Researcher: A strand lies beside a helix, with greasy side chains among charged ones, so a binder must replace water without stranding a polar group. That is the problem at this site on an anti-sigma factor antagonist from Micromonosporaceae. The binder is a nanobody, numbered sequentially along its chain.

Target: MTDGRWEMSPDLESTAAELSLTVVRDGAEVRVAADGEVDMSTADSLRDCLDELLDQKPEKVVVDLAGVTFLDSSGIATLVRAYNRAINQGAGLNVVNCQANVRRVLELTGLLAVMTEGT

Starting binder: QVQLVESVGGLVQPGDSLRLSCAASGPNVNNYIMAWFRQVPGKEREFVSHIRWKNLLFYADSVEGRFTISRDSAKRTVYLQMNTLAPEDTAAYYCAATRRRSGDWYDPNGYDSWGQGTLVTVSS

The two are predicted to dock like this:
Amino acid sequence: MTDGRWEMSPDLESTAAELSLTVVRDGAEVRVAADGEVDMSTADSLRDCLDELLDQKPEKVVVDLAGVTFLDSSGIATLVRAYNRAINQGAGLNVVNCQANVRRVLELTGLLAVMTEGT
Amino acid sequence: QVQLVESVGGLVQPGDSLRLSCAASGPNVNNYIMAWFRQVPGKEREFVSHIRWKNLLFYADSVEGRFTISRDSAKRTVYLQMNTLAPEDTAAYYCAATRRRSGDWYDPNGYDSWGQGTLVTVSS
């Protein structure tokens, strides 16, 4: 095991794809920067992170996708779920810094305008 | 039950780097969530960084991009690499740990175990 993980880690994902998440809190705003690929093997990690952040009742969550090289339907579903949860609790959720391919996917699904509003 | 021991800090110049380590001992220490806090005399302890897994990292806005937290489970040690140090980084740095998956990663009250602290001084 190259990363020293143990079986008591309920957030473990498949090692077939990697996703790293960095969280920065700035008052009532929380930013999560994702680096890697968001697909069926990593989407649960992003979901669990966003759920934990939303449990803290922020006013806004910013998802920085600058490092995301691949986003499939699992990743889309994760972002939609988090967005809907944020709205239902009176918060905002935005995505920023999408790479061209990811931005295209968000445009084609109708989510780009919704998730970048007010940025 | 968990004991935490920070490395010796130091006196450095603005722009220097310094690496702190925190050795953990006790039962099941690798299952603990680890964090760094700092305290300027006369002020409250301030969140610096928190690590769940090697790929889930949390930072205070004031240190993001300059500080890096990492963990070596084989050595039972967590590290804080502090780059581009400035006088405002002068503080006692504390290692902290908890087993709880609290949503309060930035709050000192969410942590059960603490080191004795180590002083980092960045001269002005």

Modeller: All structures and binding effects here are computed, not measured. Initially, the binder's CDR2 loop pairs backbone to backbone with target strand residues L21 and V23, and its R52 forms a salt bridge with E52 on the target helix. CDR3 meets target V23, R25 and Q56.

Researcher: Does R to Y at position 101, in CDR3, tighten or loosen the modelled complex?

Modeller: It loosens it greatly, leaving no reliable pose. The arginine has no steady target contact, so the contacts don't explain this. We keep the starting design.

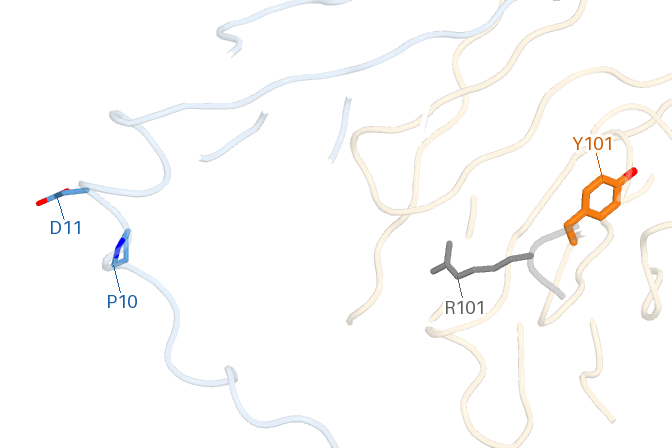
R to Y at position 101 near target P10 and D11, with old side chains gray, new ones orange and target residues blue. Here and below, any dashes link polar atoms that lie close in one sampled model; the text goes by what most predictions agree on, which may be fewer bonds.

Researcher: Do W to S at position 53, N to I at 55 and F to D at 58 improve or spoil binding?

Modeller: They badly spoil predicted binding, and we drop them. In CDR2, W53 rests on target W6 and P10, N55 hydrogen-bonds to the target's L19 backbone, and F58 covers target V23. The candidate finds no dependable placement, perhaps because it sheds two rings and a polar side chain together.

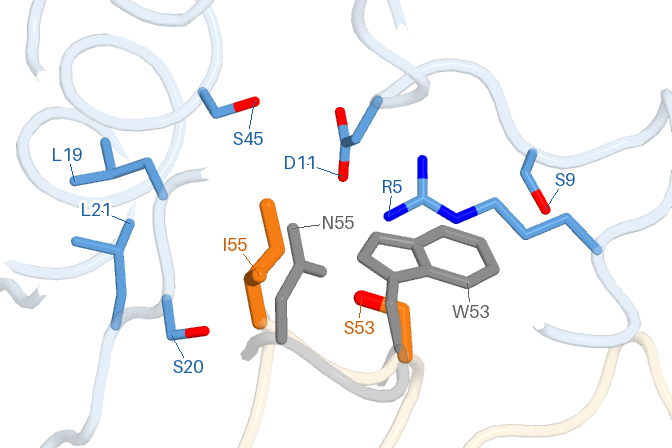
N to I at position 55 and W to S at 53, laid onto the earlier pose, near target L19, S20 and L21.

Researcher: Are L to I at position 56 and F to Y at 58 a gain in affinity?

Modeller: No, predicted affinity falls sharply and the pose becomes uncertain, so neither stays. The original residues lie against target L21 and V23. Altered branching or an added hydroxyl may fit this greasy patch poorly.

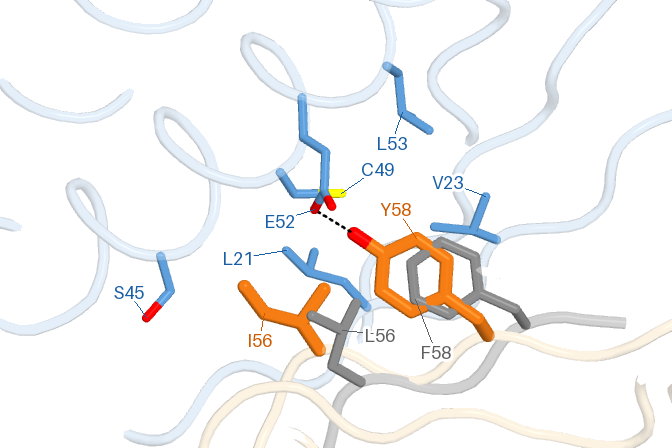
L to I at position 56 and F to Y at 58, near target L21 and V23.

Researcher: Before I order N to K at position 31 with G to S at 103, do they hurt binding?

Modeller: No, they are predicted to help, and both carry forward. In CDR1, residue 31 goes from grazing target W6 and M8 to grazing D3 and R5. In CDR3, residue 103 loses its backbone hydrogen bond to target Q56. These contacts don't account for the gain.

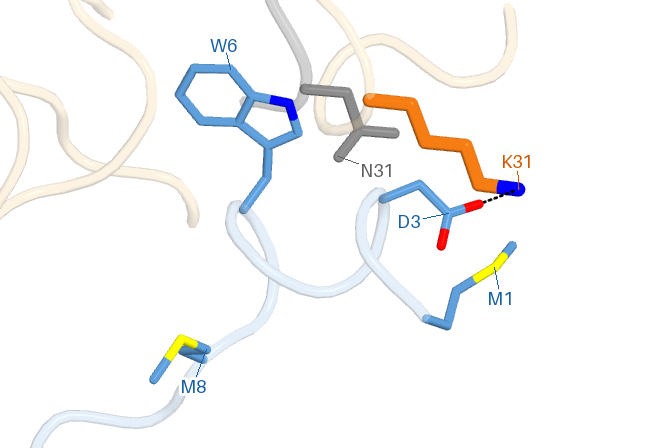
N to K at position 31, near target D3, W6 and M8.

Researcher: Do I to V at position 51 and R to Y at 52 strengthen the hold?

Modeller: No, modelled binding is far weaker, with no trustworthy pose, and we discard both. Binder I51 has no steady target contact, so the likelier cause is losing the salt bridge to target E52, which neutral tyrosine cannot form.

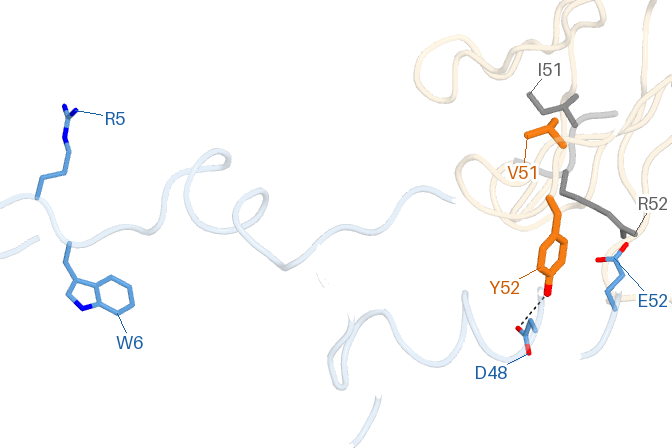
R to Y at position 52 and I to V at 51, near target D48 and E52.

Researcher: Would R to T at position 52 with W to H at 105 bind differently from the best design so far?

Modeller: Yes, much more weakly in the prediction, so we leave them out. The candidate gives up the salt bridge and shrinks the CDR3 ring covering target V23 and R25. Either loss could explain why no clear pose emerges.

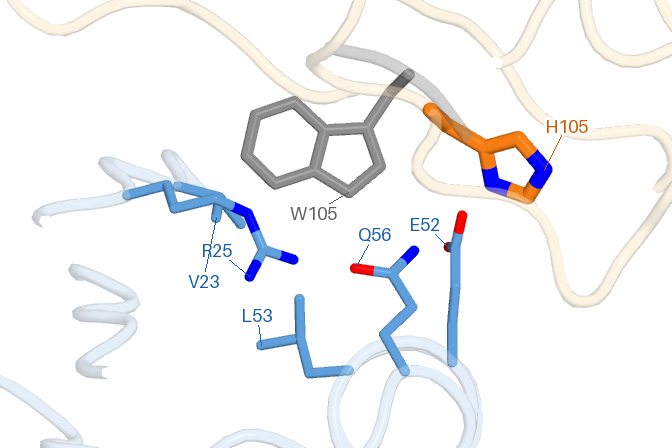
W to H at position 105, near target V23, R25 and Q56.

Researcher: Do L to F at position 57 and D to G at 104 tighten or loosen the modelled complex?

Modeller: They tighten it greatly, giving the best design so far. Binder residue 57 keeps its backbone bonds to target L21 and V23. Residue 104 loses a hydrogen bond to target Q56, but neighbouring W105 gains packing against target E52, L53 and Q56. Glycine may let that ring settle onto the helix, though neither change is isolated.

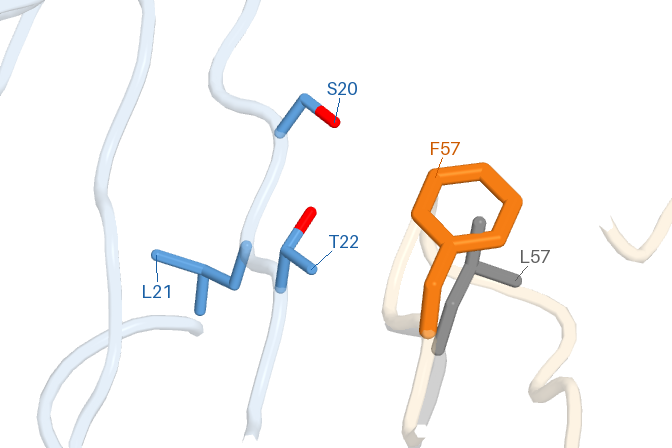
L to F at position 57, beside target S20, L21 and T22.

Researcher: Do L to F at position 56 and Y to E at 106 improve or spoil binding?

Modeller: They severely spoil predicted binding, leaving no convincing pose, and are dropped. Phenylalanine may crowd target L21, where leucine fits. Glutamate removes a ring that lies against target R25 and Q56 and hydrogen-bonds to the latter.

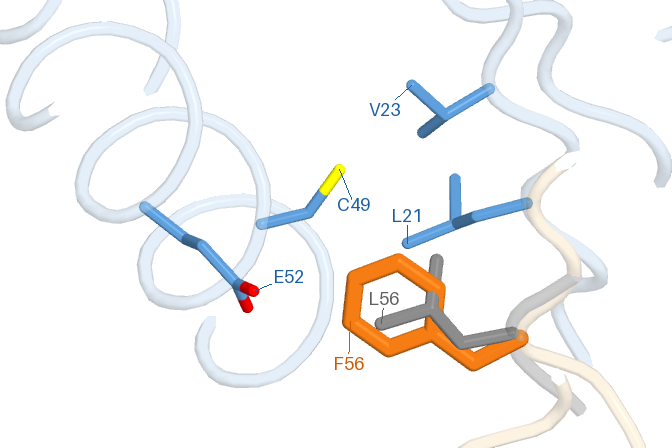
L to F at position 56, near target L21, V23 and C49.

Researcher: Is I to P at position 33, in CDR1, a gain in affinity?

Modeller: Yes, predicted affinity improves, and we keep it. Neither residue steadily touches the target, but the pose shifts: binder N55 gains a hydrogen bond to the target's L19 backbone, and F57 meets target T22. Proline may act indirectly by restricting the loop's shape.

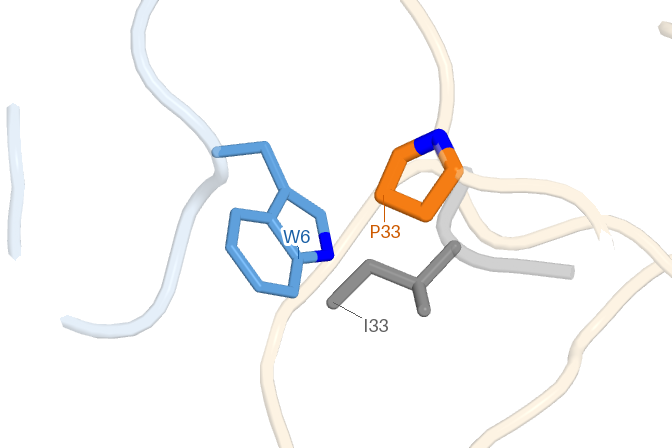
I to P at position 33, with target W6.

Researcher: Before I order R to F at position 52 with T to V at 98, do they hurt binding?

Modeller: Yes, predicted binding suffers heavily and the pose is unresolved, so neither stays. Binder T98 has no steady target contact. Every replacement of R52 removes the salt bridge and fares badly, suggesting that its charge matters, although each comes with another change.

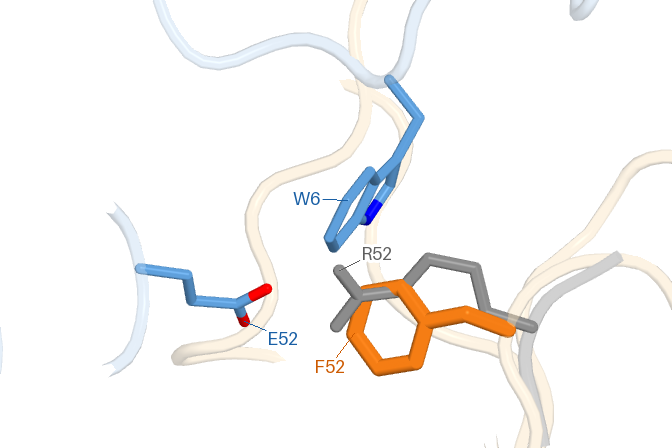
R to F at position 52, laid onto the earlier pose, near target W6 and E52.

Researcher: Do K to F at position 31 and R to D at 100 strengthen the hold?

Modeller: No, modelled binding stays roughly where it is, and we adopt neither. Neither position steadily contacts the target before or after, which may explain the tolerance.

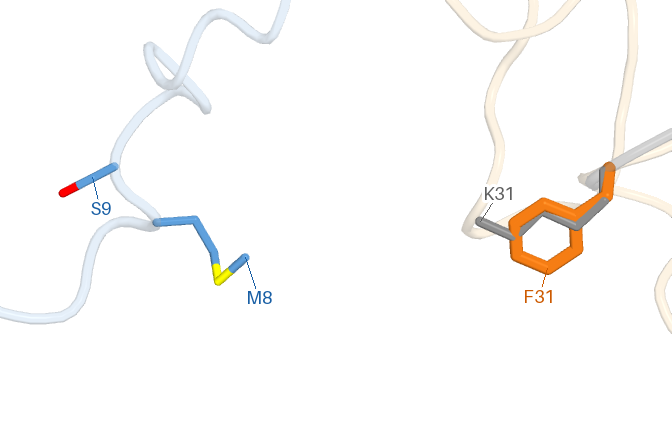
K to F at position 31, near target M8 and S9.

Researcher: Would F to L at position 57 with Y to R at 106 bind any differently?

Modeller: Yes, far more weakly in the model, so we keep the best design so far. Leucine preserves the strand pairing but loses contact with target T22. Arginine loses the hydrogen bond to target Q56 and brings positive charge beside target R25, plausibly repelling it. Binder W105 also slips off R25, though L56 gains contact with target C49.

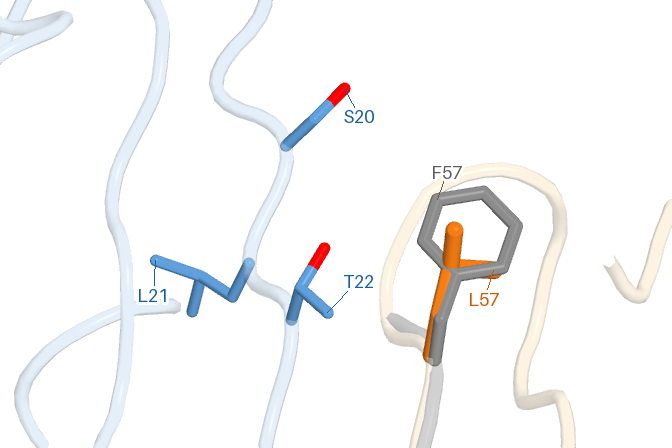
F to L at position 57, beside target S20, L21 and T22.

Researcher: Does R to F at position 100 tighten or loosen the modelled complex?

Modeller: Neither, and it is not retained. The ring reaches target R5, where arginine has no steady contact, and binder N55 gains a hydrogen bond to the target's A16 backbone. Extra contacts need not improve a design.

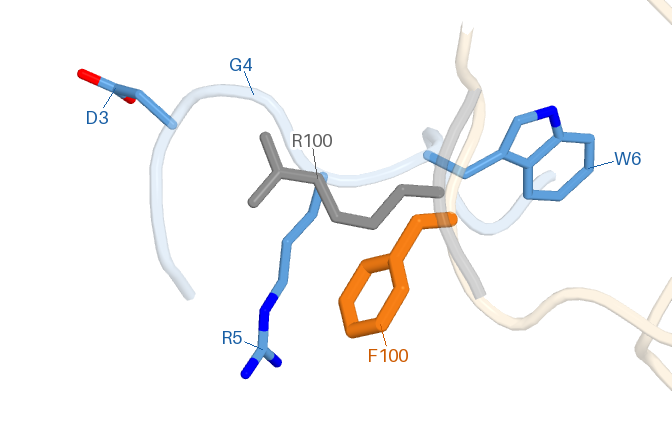
R to F at position 100, near target R5 and W6.

Researcher: Do G to L at position 104 and W to H at 105 improve or spoil binding?

Modeller: They spoil predicted binding, and we drop them. Leucine packs against target Q56, but histidine only brushes target E52 and Q56, where tryptophan also spans V23, R25 and L53. Binder Y106 loses its R25 contact and Q56 hydrogen bond too. The smaller ring probably cannot bridge strand and helix.

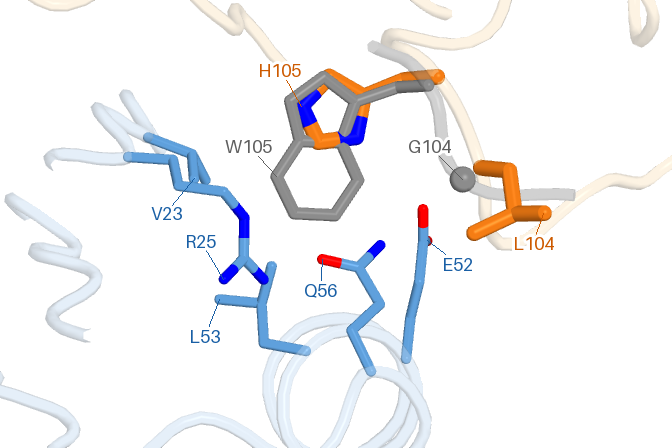
G to L at position 104 and W to H at 105, near target R25, E52 and Q56.

Researcher: Are W to N at position 53, R to Y at 101 and G to S at 110 a gain in affinity?

Modeller: Yes, predicted affinity improves, and all carry forward. Binder W53 by now only grazes target M8, and neither N53 nor S110 makes steady contact. Y101 newly packs against target E52 and hydrogen-bonds to it, perhaps outweighing the loss of N55's bond to target L19 and F57's contact with target T22. The same tyrosine fares badly alone in the starting design, so its value seems to depend on its surroundings.

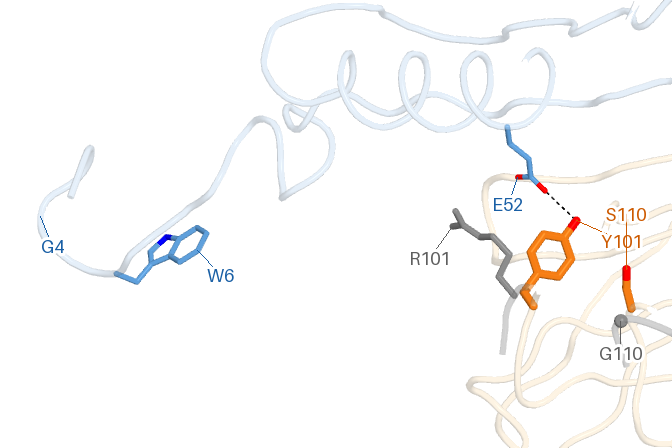
R to Y at position 101 and G to S at 110, with target W6 and E52.

Researcher: Before I order Y to E at position 101, S to N at 103 and Y to L at 106, do they hurt binding?

Modeller: Yes, predicted binding suffers, so none stays. Both tyrosines' contacts disappear, and the binder's framework D61 leaves target V24. N103 gains packing on target E52 and a backbone hydrogen bond to target Q56, apparently too little to compensate.

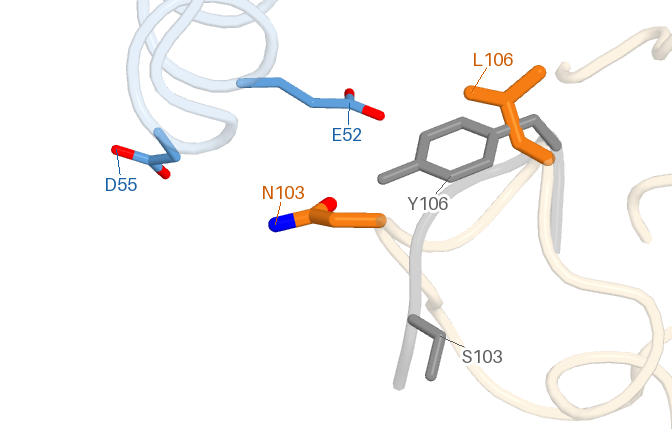
S to N at position 103 and Y to L at 106, with the old binder laid onto the new pose, near target E52 and D55.

Researcher: Do Y to E at position 59 and Y to S at 106 strengthen the hold?

Modeller: No, modelled binding is much weaker, without a credible pose, and we discard both. Binder Y59 lies on target T22 while its backbone pairs with V23. Glutamate could keep that pairing in principle, so losing aromatic packing at both ends of the interface is a plausible cause.

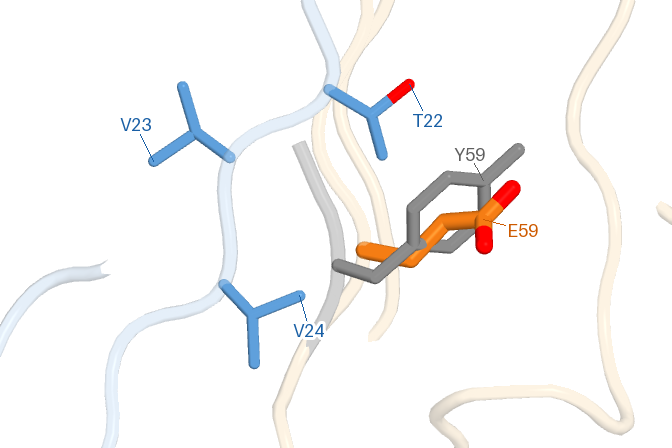
Y to E at position 59, laid onto the earlier pose, beside target T22, V23 and V24.

Researcher: Would Y to L at position 106 alone bind any differently?

Modeller: Yes, more weakly in the prediction, so tyrosine stays. Leucine merely skims target R25 and loses Q56, and binder W105 also comes off R25. This isolated change suggests that tyrosine both grips the target and supports its neighbour.

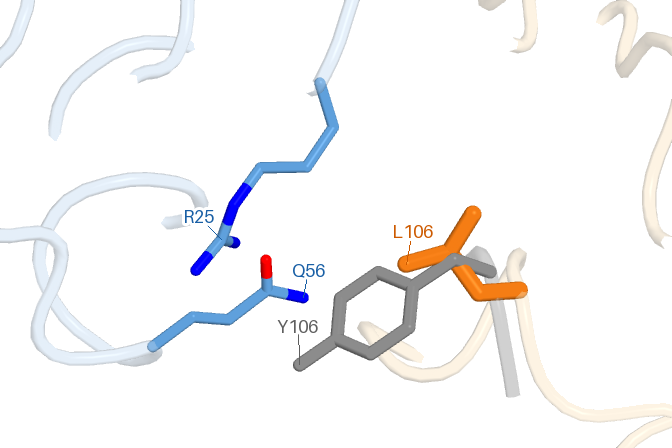
Y to L at position 106, near target R25 and Q56.

Researcher: Which design is best overall?

Modeller: The one carrying K31, P33, N53, F57, Y101, S103, G104 and S110. It is predicted to bind far better than the start, with a confidently modelled interface.

Final binder: QVQLVESVGGLVQPGDSLRLSCAASGPNVNKYPMAWFRQVPGKEREFVSHIRNKNLFFYADSVEGRFTISRDSAKRTVYLQMNTLAPEDTAAYYCAATRRYSSGWYDPNSYDSWGQGTLVTVSS

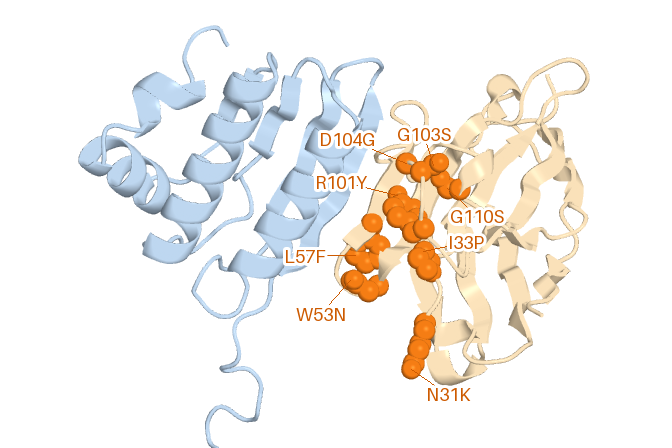
The final complex, with the target pale blue, the binder pale orange and side chains that differ from the start as orange spheres.

Researcher: What does this target want from a binder?

Modeller: The predictions favor CDR2 backbone pairing with target L21 and V23 through binder positions 55, 57 and 59, alongside nonpolar L56 and F58 and aromatic F57 and Y59. Target E52 suits a positive arginine at binder position 52 and, in this setting, a hydrogen-bonding tyrosine at 101. CDR3 does best with a broad tryptophan at 105 spanning strand and helix, and tyrosine at 106 against target R25 and Q56. Glycine at 104 and proline at 33 may help through loop shape.

The predictions argue against removing the salt bridge, reshaping the residues at 56 and 58, shrinking the ring at 105, or putting charged or nonaromatic side chains at 106. Much of this rests on combined changes, and only the preferences at 33 and 106 have support from a change made alone.